Side-chain swaps in a minibinder against a bacterial histidine kinase

The target is a bacterial histidine kinase, possibly a single domain of it.

Target sequence: MAGLIDLKNILVDEYATPCDIFAPPETDLTTLVEKMSDEKVRHIPILREGKAIGIISERDLKMFQNVEWAGKLKAEDIMVQYPYTVITGSPLDEVAYEMSRNKFGSALIVDSNEKVMAIFTVTDALNALIEILRGEVPQED

Starting minibinder: MSYRESFFKRFLRILKKYGTPEQLELLENATEEELREYQFRQAVKSYESYKNYKDEDLDEILDFLEE

Structure prediction before any mutation:
């Protein structure tokens, strides 16, 4: 007897990637590039006083790395401001829906004190989709 | 309502802040189409410095710039 998948019970936390790599807004571009490479991350939340004020992706850095004024750039110049954030325990389907609707590449998962705990990317959403499809098949006959 | 600055607007903001006199003149005098072409050429230059740049990187640049 096949069951239905209840996606409302799946939390975004189950597929998000723990995030402990950050940078302050005054961090220069060269340091950001090195940090992504050394820590093997593709996103760096930008924190001020422990709270996310922006996010920088590897694609963002590729766009600015070799421009004439690259040596003057700081994280606060490059970052996407007001990153989409959700609290821990948020439903996966709601977070994925908002990301799709607004074309956000990621969501930051924060606790009740706005501390960044994890990041949920489009790649994480694809992995969730693959896992669900591979493990379960709804029966509709 | 969540507003997100497009990459084009972010690029122009940064150019205005750090641009050379020639770049600032371009910013003031160019059409939007000319500024998007300028942005595209700068993005290509930046990606070409990456090891193993390939044709599929051009598609990534185009997709990103259309955001």
């Amino acid at each position: 007897m096949a069951g239905l998948i209840d996606l409302k019970n799946i939390l975004v936390d189950e597929y998000a990637t723990p995030c402990d790599i950050f940078a302050p807004p005054e961090t220069d571009l060269t340091t950001l590039v090195e940090k992504m490479s050394d820590e093997k991350v593709r996103h760096i939340p930008i924190l001020r006083e422990g709270k996310a004020i922006g996010i920088i992706s590897e694609r963002d850095l590729k766009m600015f790395q070799n421009v004439e004024w690259a040596g003057k750039l700081k994280a606060e110049d490059i970052m996407v401001q007001y990153p989409y954030t959700v609290i821990t325990g948020s439903p996966l389907d709601e977070v994925a829906y908002e990301m799709s609707r607004n074309k956000f590449g990621s969501a930051l998962i924060v606790d009740s004190n706005e501390k960044v705990m994890a990041i949920f990317t489009v790649t994480d959403a694809l992995n969730a989709l693959i896992e669900i499809l591979r493990g379960e098949v709804p029966q509709e006959d | 309502m969540s507003y997100r600055e497009s990459f084009f607007k972010r690029f122009l903001r940064i150019l205005k802040k750090y641009g050379t006199p020639e770049q600032l003149e371009l910013l003031e005098n160019a059409t939007e189409e000319e500024l998007r072409e300028y942005q595209f050429r700068q993005a290509v230059k930046s990606y070409e410095s990456y090891k193993n740049y390939k044709d599929e990187d051009l598609d990534e640049i185009l997709d990103f710039l259309e955001e």

All structures and binding effects here are computed predictions that still await experimental testing.

Round 1 makes the swap Y18E, which underperforms the starting design, our initial reference, in silico. Y18, on the binder's first helix, lies against the target's W69, K72, L73 and D77, and hydrogen bonds to D77 and the K72 backbone. With glutamate, the binder cannot be placed reliably. Losing the ring and bringing a negative charge close to D77 are both plausible causes.

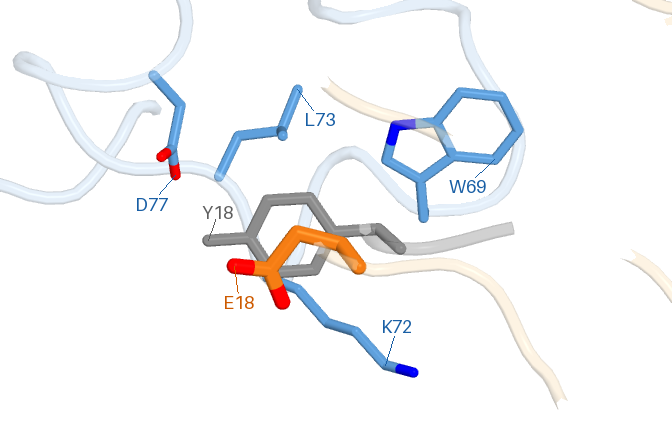
Y18E beside target W69, K72, L73 and D77, with the old side chain in gray, the new one in orange and target residues in blue. The close-ups each come from a single predicted structure, whose polar contacts are dashed; the text follows the consensus of the predictions, so the two can differ.

Round 2 tries T20Y, and the variant underperforms the reference in silico. T20 sits in the loop after the first helix and only grazes the target's E68. The variant's position on the target is uncertain, and so faint an original contact explains little. A bulky ring may simply suit this short turn poorly.

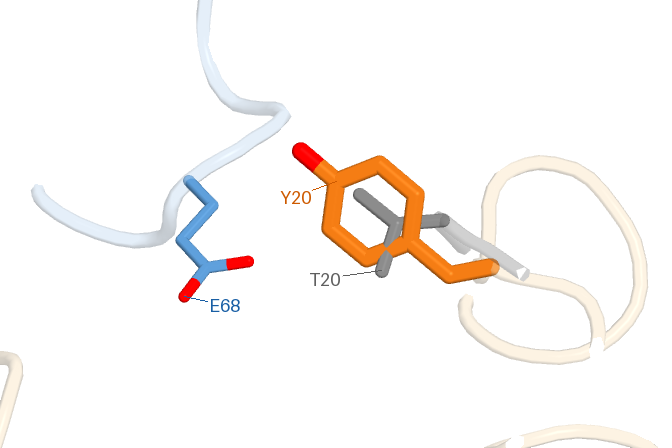
T20Y with target E68.

Round 3 combines R10K, I14F and K17M along the first helix, and together they underperform in silico. In the reference, R10 forms a salt bridge with the target's D60 and a hydrogen bond to the I78 backbone, I14 rests on target F64, W69 and D77, and K17 pairs with D77. No dependable binding mode emerges for the variant. Lysine offers fewer hydrogen-bonding options than arginine, phenylalanine needs more room, and methionine has no charge, so any of them could be responsible.

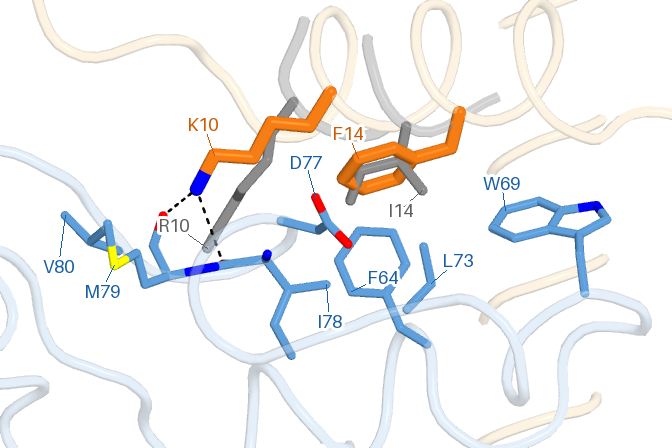
I14F and R10K among target F64, W69, L73, D77, I78, M79 and V80.

In round 4, L15M outperforms the reference in silico. Both side chains lean on the target's W69 from the first helix, and the flexible methionine may adapt better to the indole ring. The contacts do not really account for the gain, particularly as binder S46 loses its hydrogen bonds to the backbone of target K62, Q65 and N66. M15 is carried forward in the new reference.

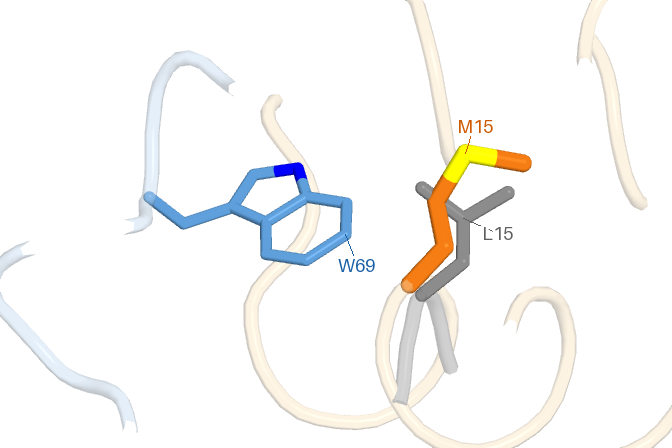
L15M next to target W69.

Round 5 brings E60K, a swap that underperforms in silico. The binder's E60, on its fourth helix, lies against the target's R59. Lysine would put a positive charge beside that arginine, and repulsion is a reasonable guess at why the variant has no well-defined placement.

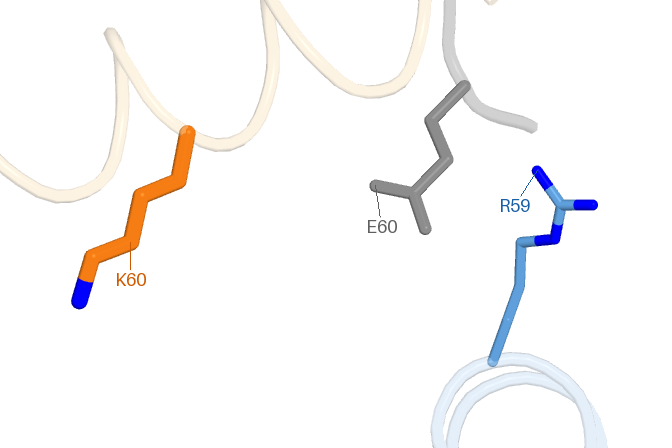
E60K near target R59, with the variant laid onto the earlier design's pose.

With M1L in round 6, the design performs on a par with the reference in silico. The N-terminal methionine touches the target's N102, whereas leucine finds no lasting partner, and binder I14 picks up target I78. This terminal side chain seems to matter little, and the reference keeps M1.

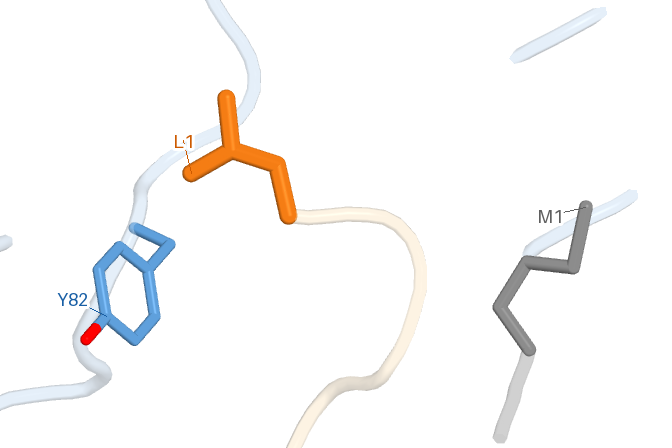
M1L and target Y82, with the old binder laid onto the new pose.

Round 7 introduces R10E, F11L and F64E, and the result underperforms by a wide margin in silico. Binder R10 had been holding the target's D60 and I78 backbone, F11 covering target F64 and W69, and the binder's own F64, on the fourth helix, lying across target R59, D60 and M63. The variant cannot be positioned with any certainty. Both glutamates would bring negative charge toward D60, and leucine removes a ring from an aromatic cluster, though these effects cannot be separated.

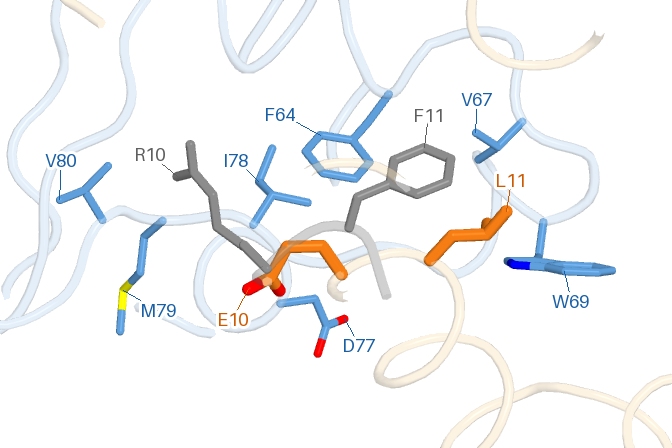
R10E and F11L with target F64, V67, W69, D77, I78, M79 and V80.

The round 8 set, Y47P, I61L and F64K, underperforms in silico. All three original binder residues contact the target's M63, with Y47 also reaching K62, and F64 reaching R59 and D60. Where the variant would sit is unclear. Proline could distort the third helix, and lysine trades a hydrophobic surface for a positive charge near R59. Even the mild change to leucine cannot be excluded.

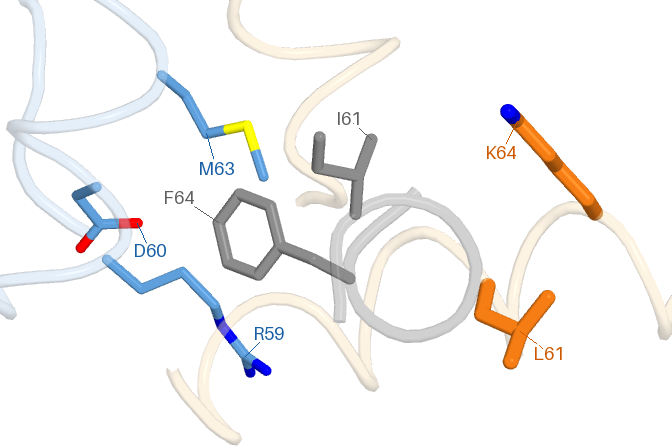
F64K and I61L near target R59, D60 and M63, with the variant laid onto the earlier design's pose.

Round 9 tests A43F alone, and it outperforms the reference in silico. From the third helix, alanine hardly reaches the target's M63, while phenylalanine meets M63, R59 and K62. The ring probably fills spare room against the methionine and the aliphatic stems of the basic residues. Other binder contacts rearrange: F7 trades target F64 for R59, F11 trades W69 for M63, I14 gains I78, and Y47 leaves M63. F43 joins the reference.

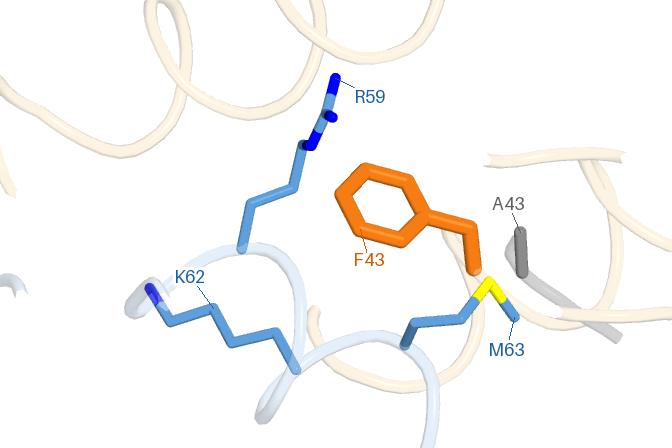
A43F facing target R59, K62 and M63.

In round 10, F7N, M15L and Q23T together fall far short, heavily underperforming in silico. On the first helix, F7 had touched the target's R59 and M63, and asparagine retains only M63. Leucine at 15 still meets target W69. Q23, on the second helix, had rested on W69 and hydrogen bonded to it, but the shorter threonine merely brushes it. Binder F11 regains W69 and binder F64 regains M63, while Q39 loses M63. Thinner coverage from positions 7 and 23 may add to the cost of undoing L15M.

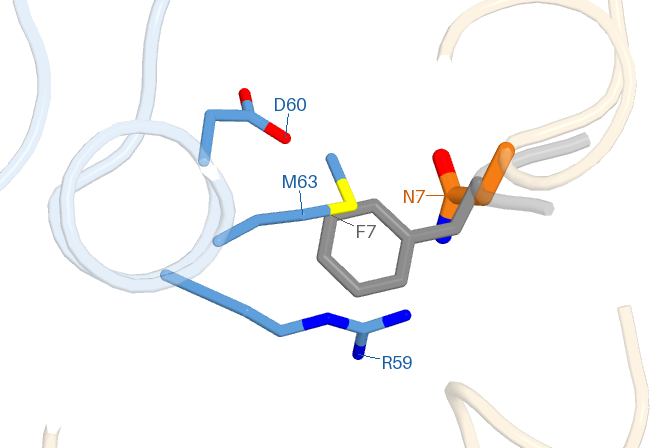
F7N with target R59, D60 and M63.

Round 11 applies Y18V, Q39F and S46D, and this variant underperforms severely in silico. Y18 had been spanning the target's W69, K72, L73 and D77, with a hydrogen bond to D77. On the third helix, Q39 touched M63, and S46 only skimmed K62 and N66. The prediction gives no trustworthy arrangement for the new complex. Valine lacks tyrosine's reach and hydroxyl, which makes it a natural suspect given round 1, but the other swaps may contribute.

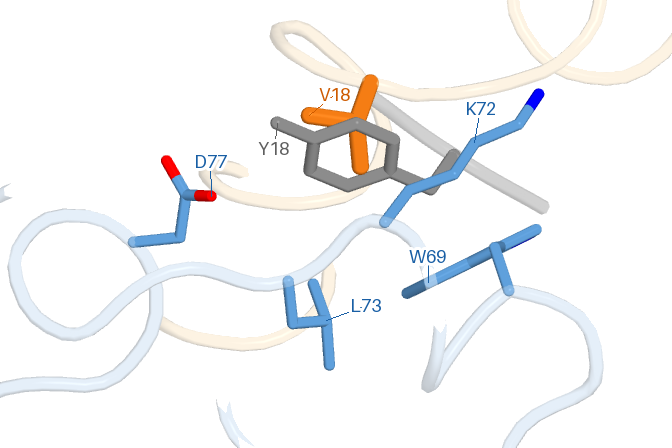
Y18V beside target W69, K72, L73 and D77.

Round 12 pairs A30G with F64M, and the pair outperforms the reference in silico. Loop position 30 has no stable contact with the target either way. The binder's F64 by now only skirts target R59, whereas methionine settles against both R59 and M63. The whole binder shifts: Y3 comes onto R59 and hydrogen bonds to D60, F7 moves from R59 to target F64, and R4 leaves V80 and F104. A flexible hydrophobic chain may allow this reseating, although glycine could also help by loosening the loop. Both swaps enter the reference.

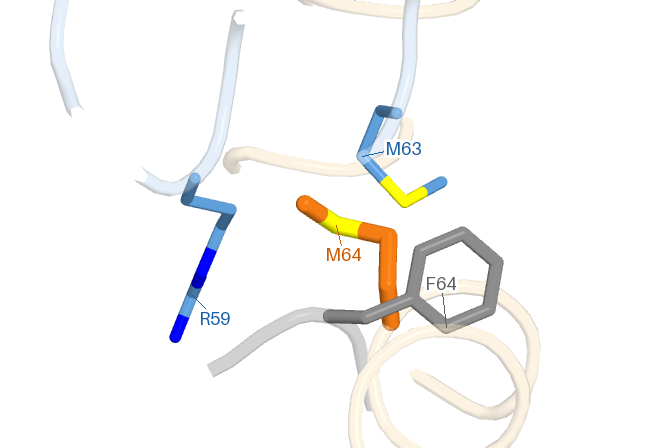
F64M against target R59 and M63.

For round 13 the swaps are Y47V, Y50A and I61F, which jointly outperform the reference in silico. Neither third-helix tyrosine has a persistent target contact at this stage. V47 now meets the target's N66, while A50 makes no steady contact. On the fourth helix, I61 had just grazed N66, and F61 instead lies against M63. Binder D57 gains a hydrogen bond to N66, and F7 reaches target V67. Trimming idle rings while adding one at M63 may give a closer fit, but no single swap can take the credit. All three are kept.

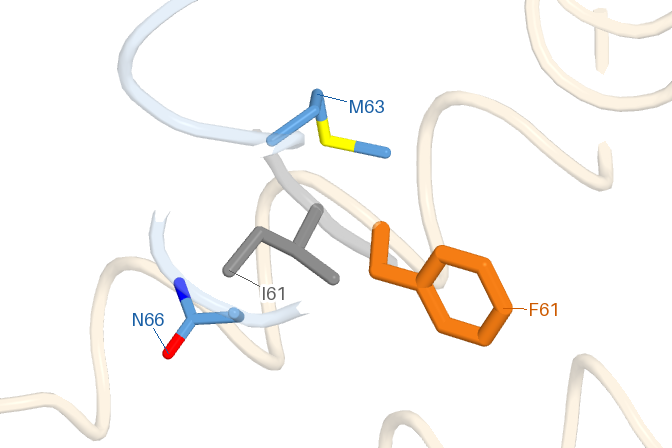
I61F with target M63 and N66.

Round 14 combines R10I and Y18D, and the design underperforms dramatically in silico. Besides its salt bridge to the target's D60 and its hydrogen bond to the I78 backbone, R10 lies along target F64 and V80. Y18 has the same contacts as at the start, around W69, K72, L73 and D77. The variant has no credible docking position. Isoleucine cannot reproduce arginine's polar bonds, and aspartate puts a short acid near D77, so the first helix probably loses anchors at both sites.

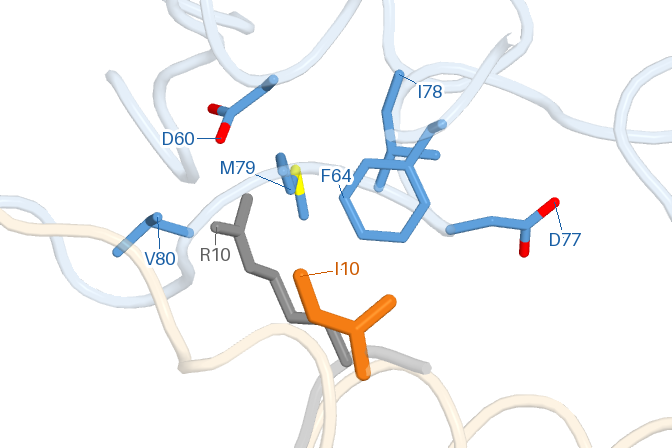
R10I among target D60, F64, D77, I78, M79 and V80, with the variant laid onto the earlier design's pose.

In round 15, the combination of F7H, F11L and E60D underperforms the reference by a long way in silico. H7 keeps phenylalanine's contacts with target M63 and F64, and L11 keeps W69, but both lose V67. The new aspartate at binder position 60 preserves the salt bridge to target R59. Elsewhere, binder Y38 and Q42 let go of E68, and R13 leaves Q81. With the charge pair intact, weaker hydrophobic coverage around V67 is the likelier explanation, though it is not isolated here.

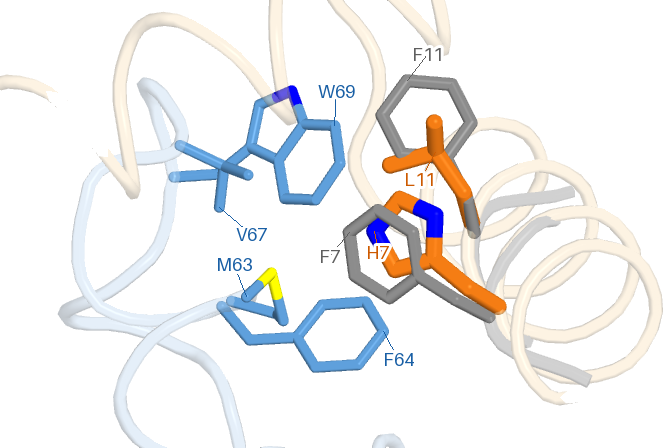
F7H and F11L facing target M63, F64, V67 and W69.

Round 16 makes Y3E and F7N, another variant that greatly underperforms in silico. Y3, early in the first helix, had covered the target's R59, D60 and M63 and hydrogen bonded to D60, whereas glutamate holds on to nothing consistently. N7 keeps M63 but gives up target F64 and V67. Binder M1 also loses its backbone hydrogen bond to N102, and R13 loses M79 and Q81. New contacts, including binder R4 on F104 and a salt bridge from D57 to target K62, apparently cannot make up for the missing rings.

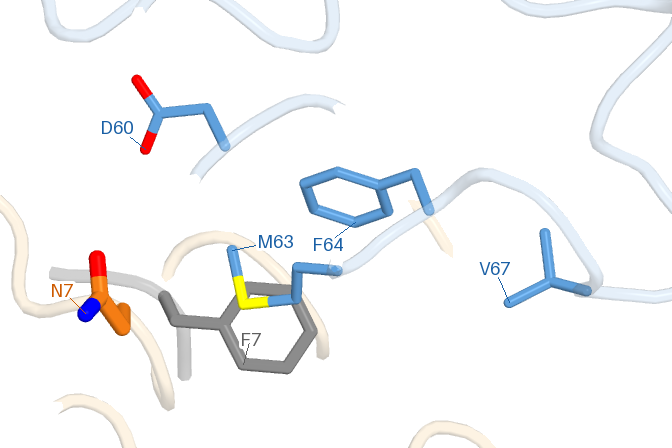
F7N with target D60, M63, F64 and V67.

Round 17 tries K17H, which roughly matches the reference in silico. The binder's lysine forms a salt bridge with the target's D77, and histidine scarcely touches that residue. The bridge therefore seems dispensable here, perhaps because it is exposed to solvent and binder R13, I14 and Y18 also engage D77. The reference retains K17.

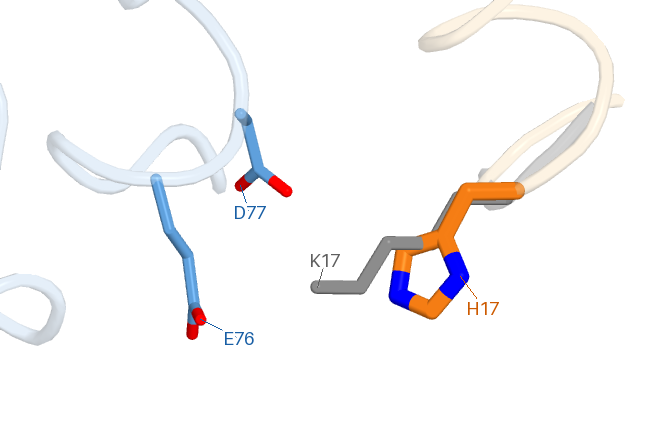
K17H near target E76 and D77.

The best design overall comes from round 13 and carries L15M, A30G, A43F, Y47V, Y50A, I61F and F64M. It far outperforms the starting design in silico, and its interface is predicted with confidence.

Final minibinder: MSYRESFFKRFLRIMKKYGTPEQLELLENGTEEELREYQFRQFVKSVESAKNYKDEDLDEFLDMLEE

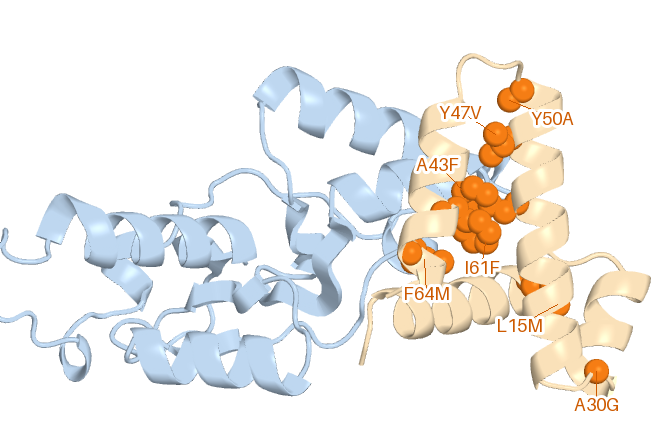
The whole final complex, with the target in pale blue, the binder in pale orange and side chains that differ from the start as orange spheres.

For this target, the predictions favor broad hydrophobic coverage of its M63, F64, V67 and W69. The binder's first helix supplies much of it through aromatic Y3, F7 and F11, with I14 alongside and methionine preferred to leucine at 15. From the third and fourth helices, F43, F61 and M64 surround the target's M63. Of these gains, only M15 and F43 are established by single swaps.

Around that core, the predictions favor matched polar partners: binder R10 for target D60 and the I78 backbone, Y18 for the W69, K72, L73 and D77 patch, and an acid at binder position 60 for target R59. Binder Q23 and Y38 hydrogen bond to E68, and S46 and D57 to N66. Positions 1 and 17 look more forgiving.

The predictions disfavor glutamate at binder position 18, tyrosine at 20 and lysine at 60, each tested alone. With less certainty, because the swaps come in groups, they also argue against replacing R10, putting proline in the third helix or a charge at binder position 64, and exchanging the rings at 3, 7 and 11 for smaller or more polar side chains.